# Mutating a minibinder against a DUF177 domain-containing protein

The target is a DUF177 domain-containing protein.

Target sequence: MIRIFVNQVDFNGVKVSGKEKVADMEFVGLDSLVKLPETVDYDLTATQVNGGVLVSGRLEMDLECQCARCLKKYEYNVKCEEVCHFYETGANSEIDLTPELREDILITFPQNFICSSDCKGLCPVCGENKNVKSCRCGDFKEENSCWNELDKLALSSKKKVKKKK

Starting binder sequence: GISMDEMLEILKKNDPEKGKLIEKLMKGASELQRKYVYKNFLKVKKQGDEKLMNMMMKRALRILQQ

Modelled complex:
């Protein structure tokens, strides 16, 4: 839990920095192509403002991602810059930053899991990673039809339930 | 409540350049991104502080441009 004690915050700002266990951030619903690191780095400033506390700064963590086209593992740096949250401090003596920082991290995750913009993907016949070497299966399309079938099955089930109801 | 269109008009009044860019980028944004921006706008709007609004708009652009 990333927390701030209100009585330690002033108008000049107090540094709130460290590492937090990713397990304690309670991430849910993550894409299967993402593996979380053990910790997230936070470098924040808590400042007393009229009516509460302003928390600003940055978060950083390195994800291990798997490319959706060639299946190669690669690192993705999640860098949340210019984080900004206001907390009213009425009766509370401490502020739990975890829910808001969790959102900041999730919103910064990659939308597409592609190792590079020029990724050639896998050969649909032999499964070879075409970014590493060429194969001689040139008589087939490069489309990954197996993955498309799995996606269609999953999406069709969810859409049918929503639309029928 | 404040509608998405009302939010966008308030942002454009506060900073026309950033507000117009946010409006454009929101059309292509994910549901998660749109909810994030709207939720944070409501918190900052309630506070009424221009500095907080400007900080929120900077954050929104960083999210929407990634």
């Amino acid at each position: 839990m990333i927390r701030i004690f209100v009585n330690q915050v002033d108008f000049n700002g107090v540094k709130v920095s460290g590492k937090e266990k990713v397990a304690d951030m309670e991430f849910v619903g993550l894409d299967s192509l993402v593996k979380l690191p053990e910790t997230v780095d936070y470098d924040l400033t808590a400042t007393q403002v009229n009516g509460g506390v302003l928390v600003s700064g940055r978060l950083e963590m390195d994800l291990e991602c798997q490319c959706a086209r060639c299946l190669k593992k690669y690192e993705y740096n999640v860098k949340c810059e210019e984080v900004c949250h206001f907390y009213e401090t009425g009766a509370n003596s401490e502020i739990d930053l975890t829910p808001e920082l969790r959102e900041d991290i999730l919103i910064t995750f990659p939308q597409n899991f592609i190792c590079s913009s020029d990724c050639k993907g896998l050969c649909p016949v032999c499964g070879e990673n075409k970014n590493v070497k060429s194969c001689r299966c040139g008589d087939f399309k490069e489309e990954n039809s197996c993955w498309n079938e799995l996606d269609k099955l999953a999406l069709s089930s969810k859409k049918k339930v929503k639309k029928k109801k | 409540g404040i509608s998405m269109d009302e939010m966008l008009e308030i942002l454009k009044k506060n900073d026309p350049e950033k507000g117009k860019l946010i409006e454009k980028l929101m059309k292509g944004a994910s549901e998660l991104q749109r909810k994030y921006v709207y939720k944070n706008f409501l918190k900052v709007k309630k506070q009424g502080d221009e500095k907080l609004m400007n900080m929120m708009m900077k954050r929104a652009l960083r999210i929407l441009q990634q």

Every structure and every effect on binding described here comes from computation, not from an experiment.

## Glutamine 47 to arginine and arginine 62 to lysine

Do these mutations, in binder helices 3 and 4 respectively, improve complementarity with the target?

Prediction: No, binding worsens. In the parent sequence, Gln47 rests against target Phe86 and Arg62 against target Glu81. The variant cannot be placed reliably on the target, so its contacts are unknown and neither mutation can be singled out.

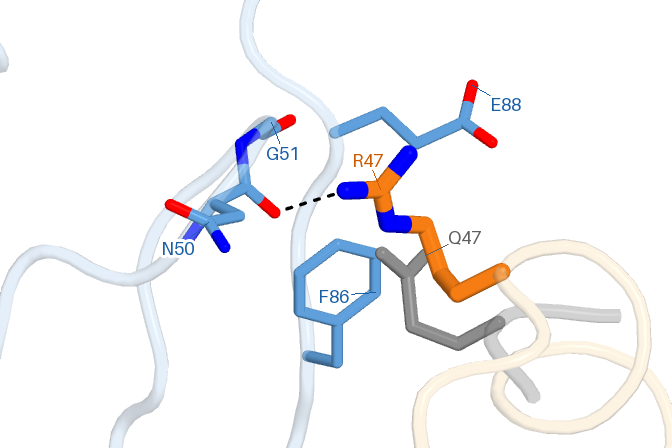
Glutamine 47 to arginine near target Phe86 and Glu88, with the old side chain gray, the new one orange and target residues blue. Here and below, any dashes link polar atoms that lie close in one sampled model; the description keeps to bonds found in a majority of the models.

## Arginine 62 to tryptophan and glutamine 66 to histidine

How does this variant, altered in helix 4 and the terminal loop, compare with the parent sequence?

Prediction: It probably binds far less well. Binder Arg62 normally meets target Glu81, while binder Gln66 hydrogen-bonds to the target's Ile107 backbone and touches Thr108. Stiff rings may substitute poorly for these flexible side chains, but no dependable bound structure emerges to show it.

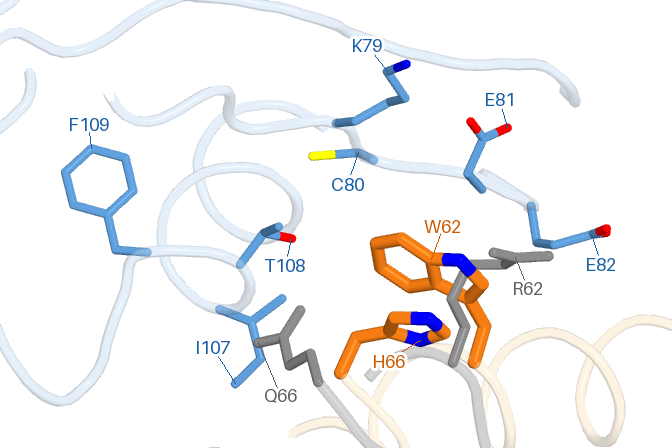
Arginine 62 to tryptophan and glutamine 66 to histidine, with target Glu81, Glu82, Ile107 and Thr108.

## Asparagine 40 to aspartate and glutamine 66 to methionine

Does this pair compromise binding?

Prediction: Yes, severely. Binder Asn40, in helix 3, only grazes target Cys84 and His85. Aspartate brings negative charge toward an acidic surface, and methionine cannot reproduce glutamine's hydrogen bond to target Ile107. Either could contribute, though the variant's placement is uncertain.

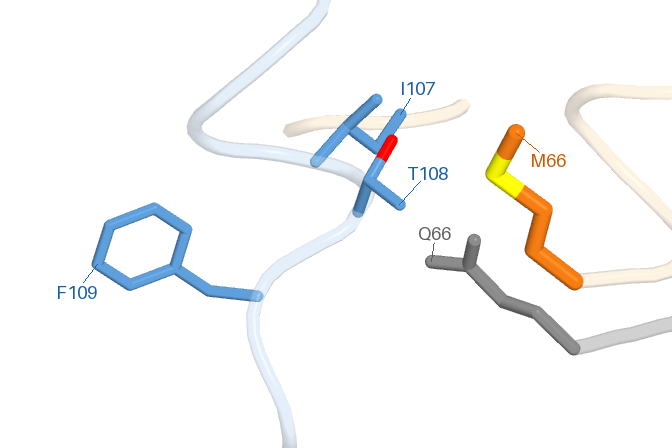
Glutamine 66 to methionine, with target Ile107, Thr108 and Phe109.

## Lysine 43 to glycine and lysine 58 to tyrosine

Does replacing these lysines improve the fit?

Prediction: No, binding becomes much weaker. Binder Lys43, in helix 3, forms a salt bridge with target Glu100, and Lys58, in helix 4, lies against target Glu82. The variant has no trustworthy bound arrangement. Lost positive charge may matter, as may glycine's tendency to loosen helices.

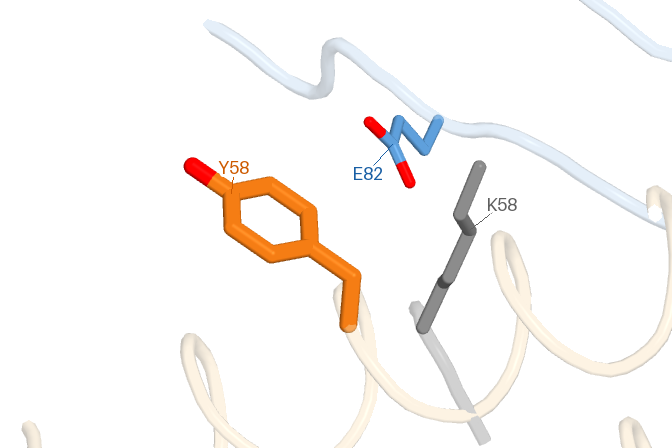
Lysine 58 to tyrosine, beside target Glu82.

## Leucine 21 to glutamate and glutamine 47 to alanine

How does this variant fare against the parent sequence?

Prediction: It probably binds better. Binder position 21, in helix 2, has no lasting target contact before or after. Ala47 keeps the contact with target Phe86, and binder Lys46 now settles against target Glu88. A smaller residue may fit better beside Phe86, although the mutations are not tested separately. Both enter the parent sequence.

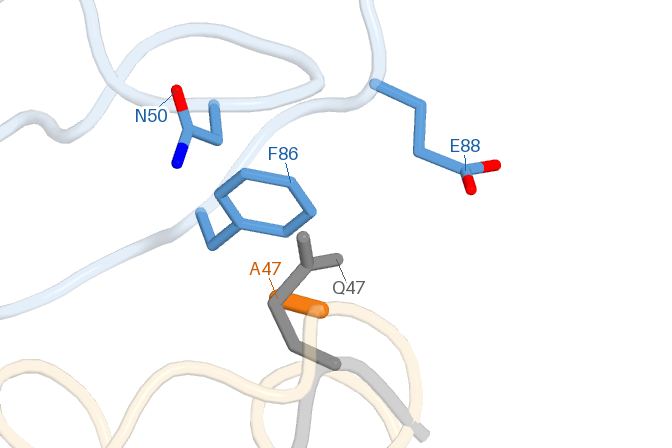
Glutamine 47 to alanine, with target Asn50, Phe86 and Glu88.

## Lysine 46 to arginine and methionine 55 to proline

Does binding suffer with these mutations?

Prediction: Yes, greatly. Binder Lys46, in helix 3, pairs with target Glu88, while Met55 nestles against target Leu54 and Cys84. Arginine preserves the charge, whereas proline could distort helix 4. That remains a suspicion, since both change together and the resulting complex is uncertain.

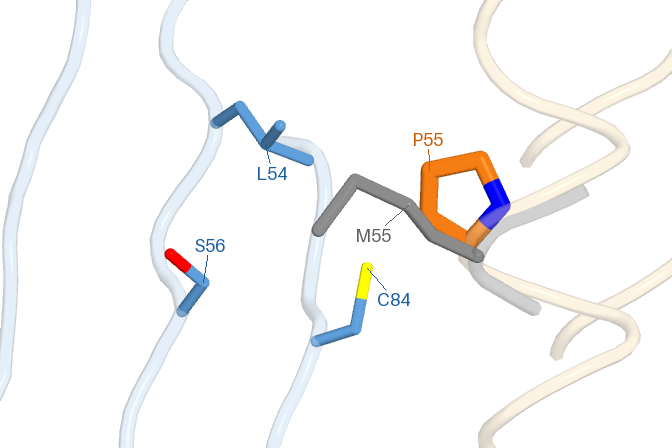
Methionine 55 to proline, with target Leu54, Ser56 and Cys84.

## Tyrosine 36 to asparagine

Does this helix 3 mutation improve complementarity?

Prediction: No, binding worsens sharply. Tyr36 lies across target Glu103, Asp104 and Ile107 and hydrogen-bonds to Asp104. Asparagine still touches Glu103 and Ile107 but bonds to Glu103 instead. Binder Arg59 also loses its hold on target Glu81 and Val83. Despite new contacts elsewhere, the shorter side chain seems unable to replace tyrosine's reach and broad surface.

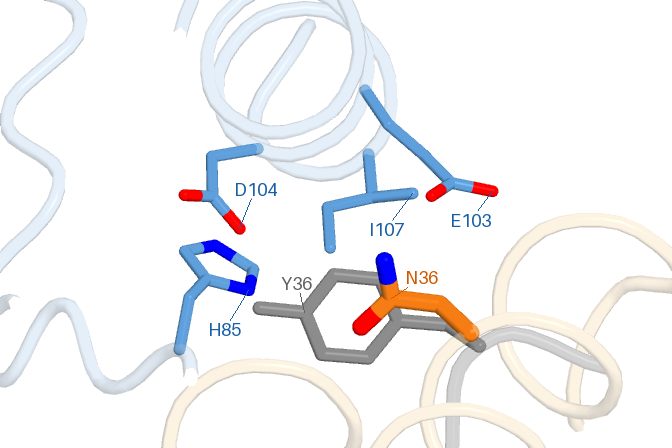
Tyrosine 36 to asparagine, with target Glu103, Asp104 and Ile107.

## Glutamine 66 to glutamate

How does changing the binder's end residue affect it?

Prediction: It probably underperforms the parent sequence. The hydrogen bond to the target's Ile107 backbone disappears, leaving only a brush with target Thr108. Glutamate has nearly glutamine's shape but cannot donate a hydrogen bond to a backbone carbonyl, which likely explains the loss.

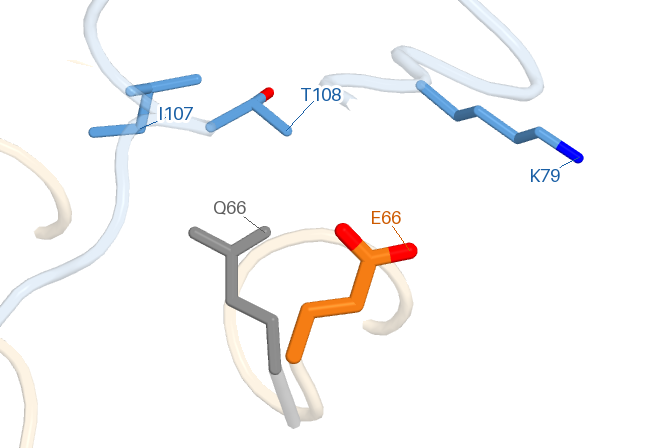
Glutamine 66 to glutamate, with target Lys79, Ile107 and Thr108.

## Arginine 59 to tyrosine

Does this helix 4 mutation compromise binding?

Prediction: Yes, binding weakens. Arg59 hydrogen-bonds to the target's Glu81 backbone, touches Val83 and forms a salt bridge with Asp104. Tyrosine lies along target Glu82, Val83 and Cys84 and hydrogen-bonds to Asp104, while binder Arg62 leaves target Glu81. A neutral hydroxyl apparently replaces the charge pair only in part.

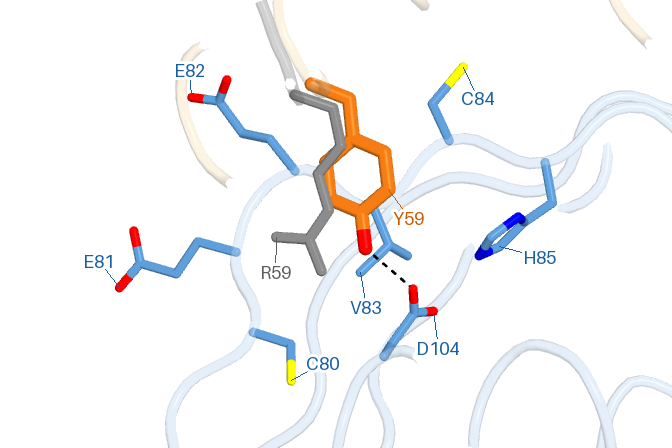
Arginine 59 to tyrosine, with target Glu81, Glu82, Val83, Cys84 and Asp104.

## Arginine 59 to phenylalanine

Does phenylalanine complement the target better than arginine here?

Prediction: No, binding is far worse. The variant finds no convincing position on the target. Phenylalanine offers target Asp104 neither arginine's charge nor tyrosine's hydroxyl, suggesting that this acid needs a polar partner.

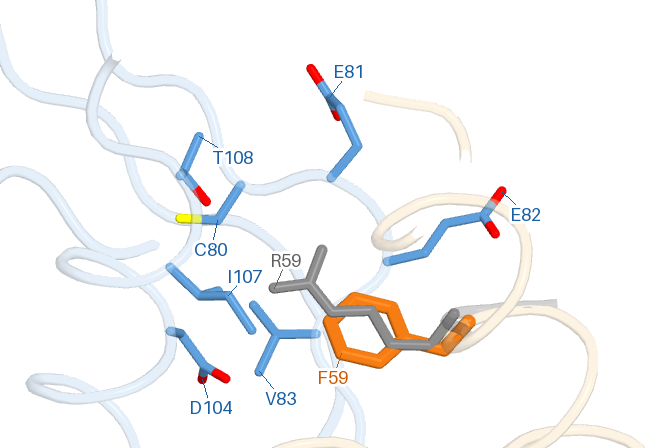
Arginine 59 to phenylalanine, with target Glu81, Val83 and Asp104.

## Leucine 52 to phenylalanine and glutamine 66 to arginine

How does this pair compare with the parent sequence?

Prediction: It probably binds about equally well. In helix 4, Phe52 retains leucine's contacts with target Leu54 and Phe86 and adds Val49. Arg66 hydrogen-bonds to target Tyr76 and the backbone of Ile107, Thr108 and Phe109. Binder Tyr36, however, loses its packing against target Glu103. The added contacts bring no clear gain, and the parent sequence stays.

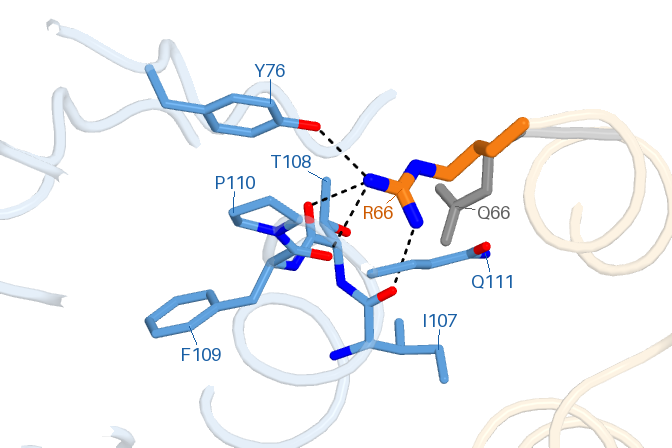
Glutamine 66 to arginine, with target Tyr76, Ile107, Thr108 and Phe109.

## Tyrosine 36 to phenylalanine and leucine 52 to glutamine

Do these mutations impair binding?

Prediction: Yes, by a wide margin. Phenylalanine lacks the hydroxyl that bonds to target Asp104, and glutamine puts a polar group where leucine meets the target's hydrophobic Leu54 and Phe86. Both are plausible costs, but the modelled complex is too uncertain to distinguish them.

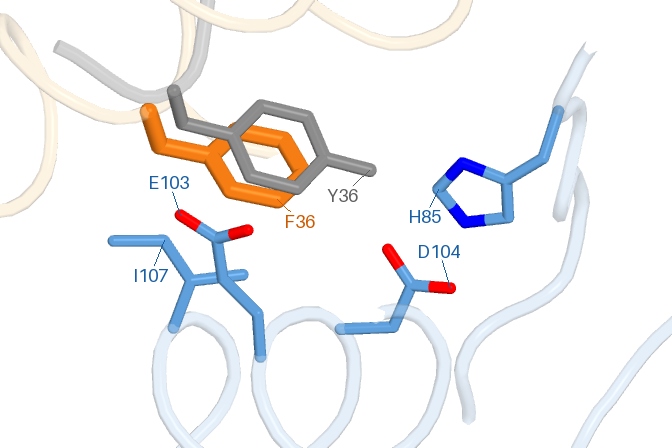
Tyrosine 36 to phenylalanine, with target Glu103, Asp104 and Ile107.

## Glutamine 33 to asparagine and asparagine 40 to serine

Does shortening these helix 3 side chains improve the fit?

Prediction: No, binding falls steeply. In the parent sequence, Gln33 leans on target Ile107 and Asn40 now hydrogen-bonds to target His85. The replacements may not reach those partners, though no reliable structure confirms this.

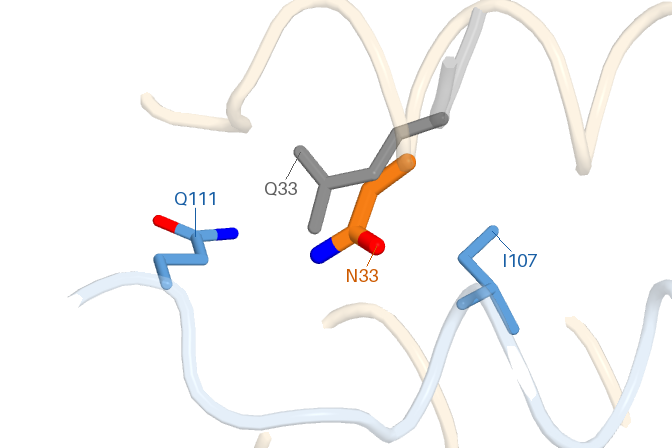
Glutamine 33 to asparagine, with target Ile107 and Gln111.

## Methionine 55 to valine

How does valine compare with methionine at this helix 4 position?

Prediction: The variant probably binds less well. Met55 spans target Leu54 and Cys84, whereas valine reaches only Cys84. Binder Lys39 gains packing against target Glu103, apparently without compensating. Length seems to matter here as well as hydrophobicity.

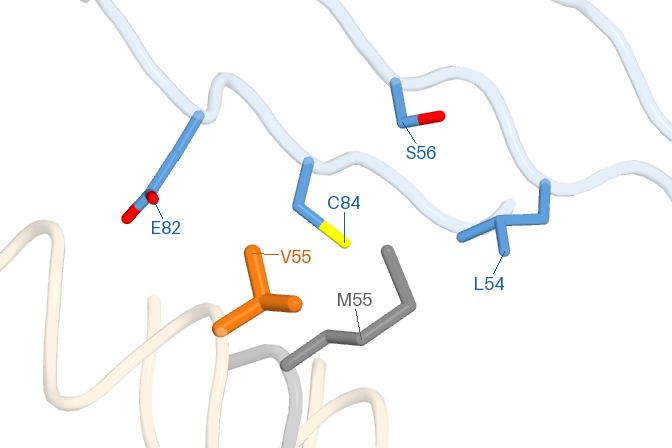
Methionine 55 to valine, with target Leu54 and Cys84.

## Lysine 46 to alanine and glutamine 66 to glutamate

Is binding compromised in this variant?

Prediction: Yes, it weakens. Ala46 gives up the salt bridge to target Glu88, Glu66 gives up the bond to target Ile107, and neither keeps a stable contact. Glutamine 66 to glutamate is unfavorable alone, so this says little about binder Lys46.

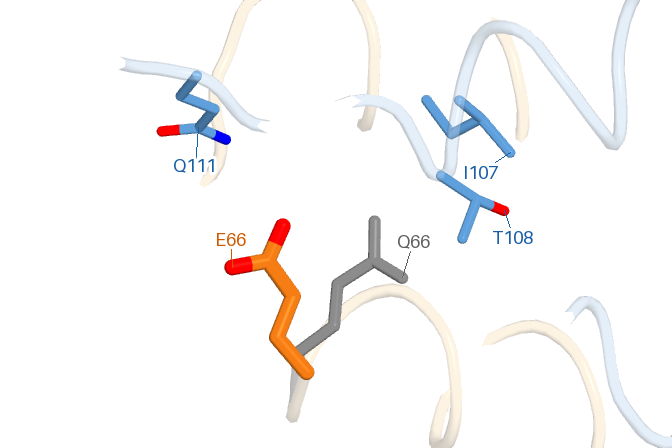
Glutamine 66 to glutamate, with target Ile107, Thr108 and Gln111.

## Valine 44 to isoleucine

Does this helix 3 mutation improve complementarity?

Prediction: Yes, binding improves greatly. Val44 has no persistent target contact, and isoleucine just grazes target Phe86. Binder Lys39 gains packing against target Glu103, while binder Lys46 loses its packing and salt bridge with target Glu88. These contacts hardly explain so large a gain; perhaps the extra carbon helps seat the helix. Ile44 joins the parent sequence.

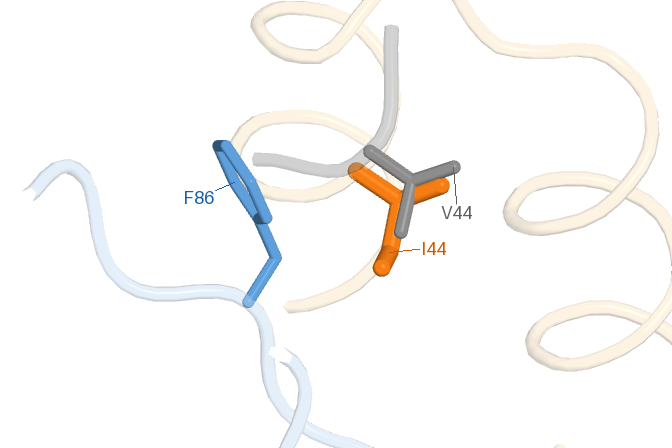
Valine 44 to isoleucine, beside target Phe86.

## Arginine 59 to valine and glutamine 66 to methionine

How does this variant compare with the updated parent sequence?

Prediction: It probably binds much more weakly. Val59 merely touches target Glu82, and Met66 target Thr108. The salt bridge to target Asp104 and the backbone bonds to target Glu81 and Ile107 are gone, and nonpolar contact appears a poor substitute.

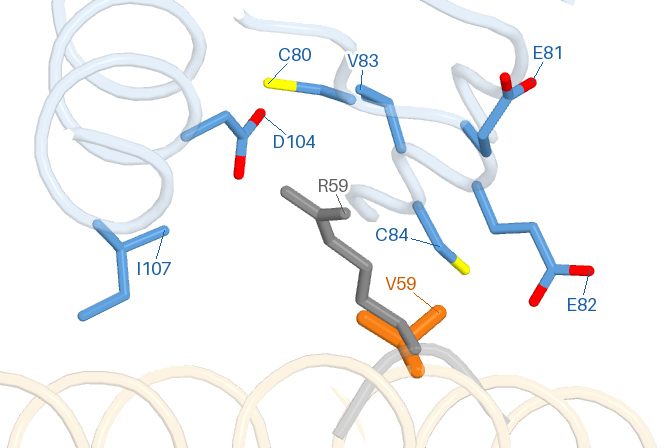
Arginine 59 to valine, with target Glu81, Glu82, Val83 and Asp104.

## Isoleucine 2 to proline and isoleucine 63 to valine

Does replacing these isoleucines compromise binding?

Prediction: No, it strengthens it. Binder position 2, in a loop, makes no steady target contact with either residue. In helix 4, Val63 keeps isoleucine's contact with target Ile107, and binder Arg59 gains packing against target Glu82. The smaller side chain may let the helix settle, but proline could also contribute. Both mutations are carried forward.

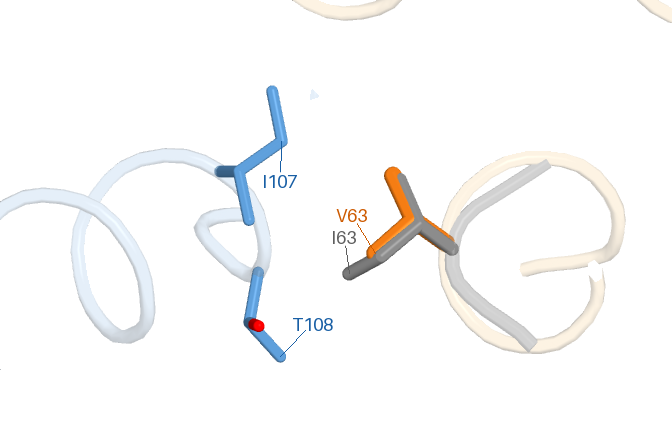
Isoleucine 63 to valine, with target Ile107 and Thr108.

## Alanine 47 to glycine and arginine 59 to histidine

Do these mutations improve the match with the target?

Prediction: No, binding is far weaker. Gly47 scarcely reaches target Phe86, although binder Leu52 picks up contact with that ring. His59 hydrogen-bonds to the target backbone at Glu81 and Glu82 but lacks the salt bridge to Asp104. This fits a need to engage Asp104, though glycine may share the blame.

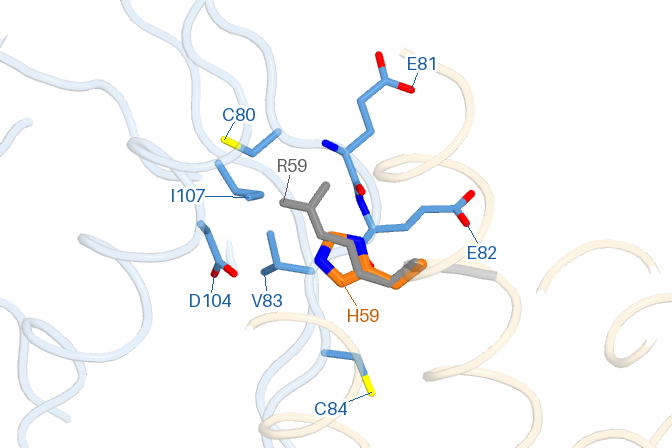
Arginine 59 to histidine, with target Glu81, Glu82, Val83 and Asp104.

## The best design and what the predictions favor

The best design combines isoleucine 2 to proline, leucine 21 to glutamate, valine 44 to isoleucine, glutamine 47 to alanine and isoleucine 63 to valine. It is predicted to bind far better than the starting binder, with a confidently modelled interface.

Final sequence: GPSMDEMLEILKKNDPEKGKEIEKLMKGASELQRKYVYKNFLKIKKAGDEKLMNMMMKRALRVLQQ

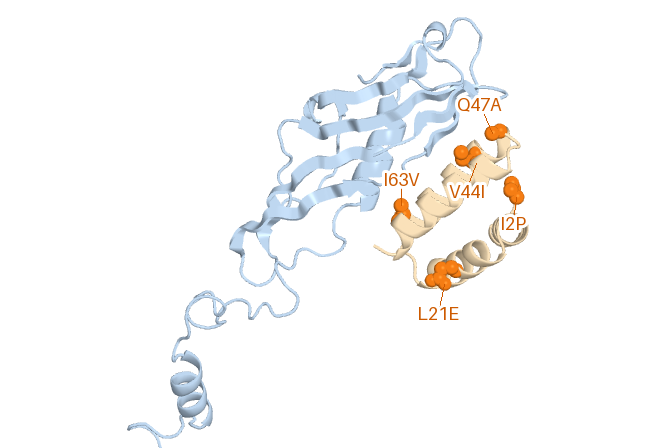
The final complex, with the target pale blue, the binder pale orange and side chains that differ from the start as orange spheres.

The predictions favor a binder whose helices 3 and 4 meet the target's acids with positive charge. Binder Lys39, Lys43, Arg59 and Arg62 form salt bridges with target Glu103, Glu100, Asp104 and Glu82, respectively. Single mutations support arginine at 59 and tyrosine at 36, both engaging target Asp104. Binder Asn40 hydrogen-bonds to target His85, and position 66 appears to need a donor for the target's Ile107 backbone, either glutamine or possibly arginine.

The favored nonpolar contacts are closely sized. Binder Leu32 and Val63 join Gln33 and Tyr36 around target Ile107. Binder Leu52 and the long Met55 cover target Leu54, while a small Ala47 sits against target Phe86. Nearby, binder Ile44 gives the largest predicted gain despite little direct contact.

The predictions argue against leaving target Asp104 without its polar partners, shortening binder residues 36 or 55, and placing an acid at 66. Glycine or proline in the contacting helices also looks unfavorable, although that evidence comes only from paired mutations.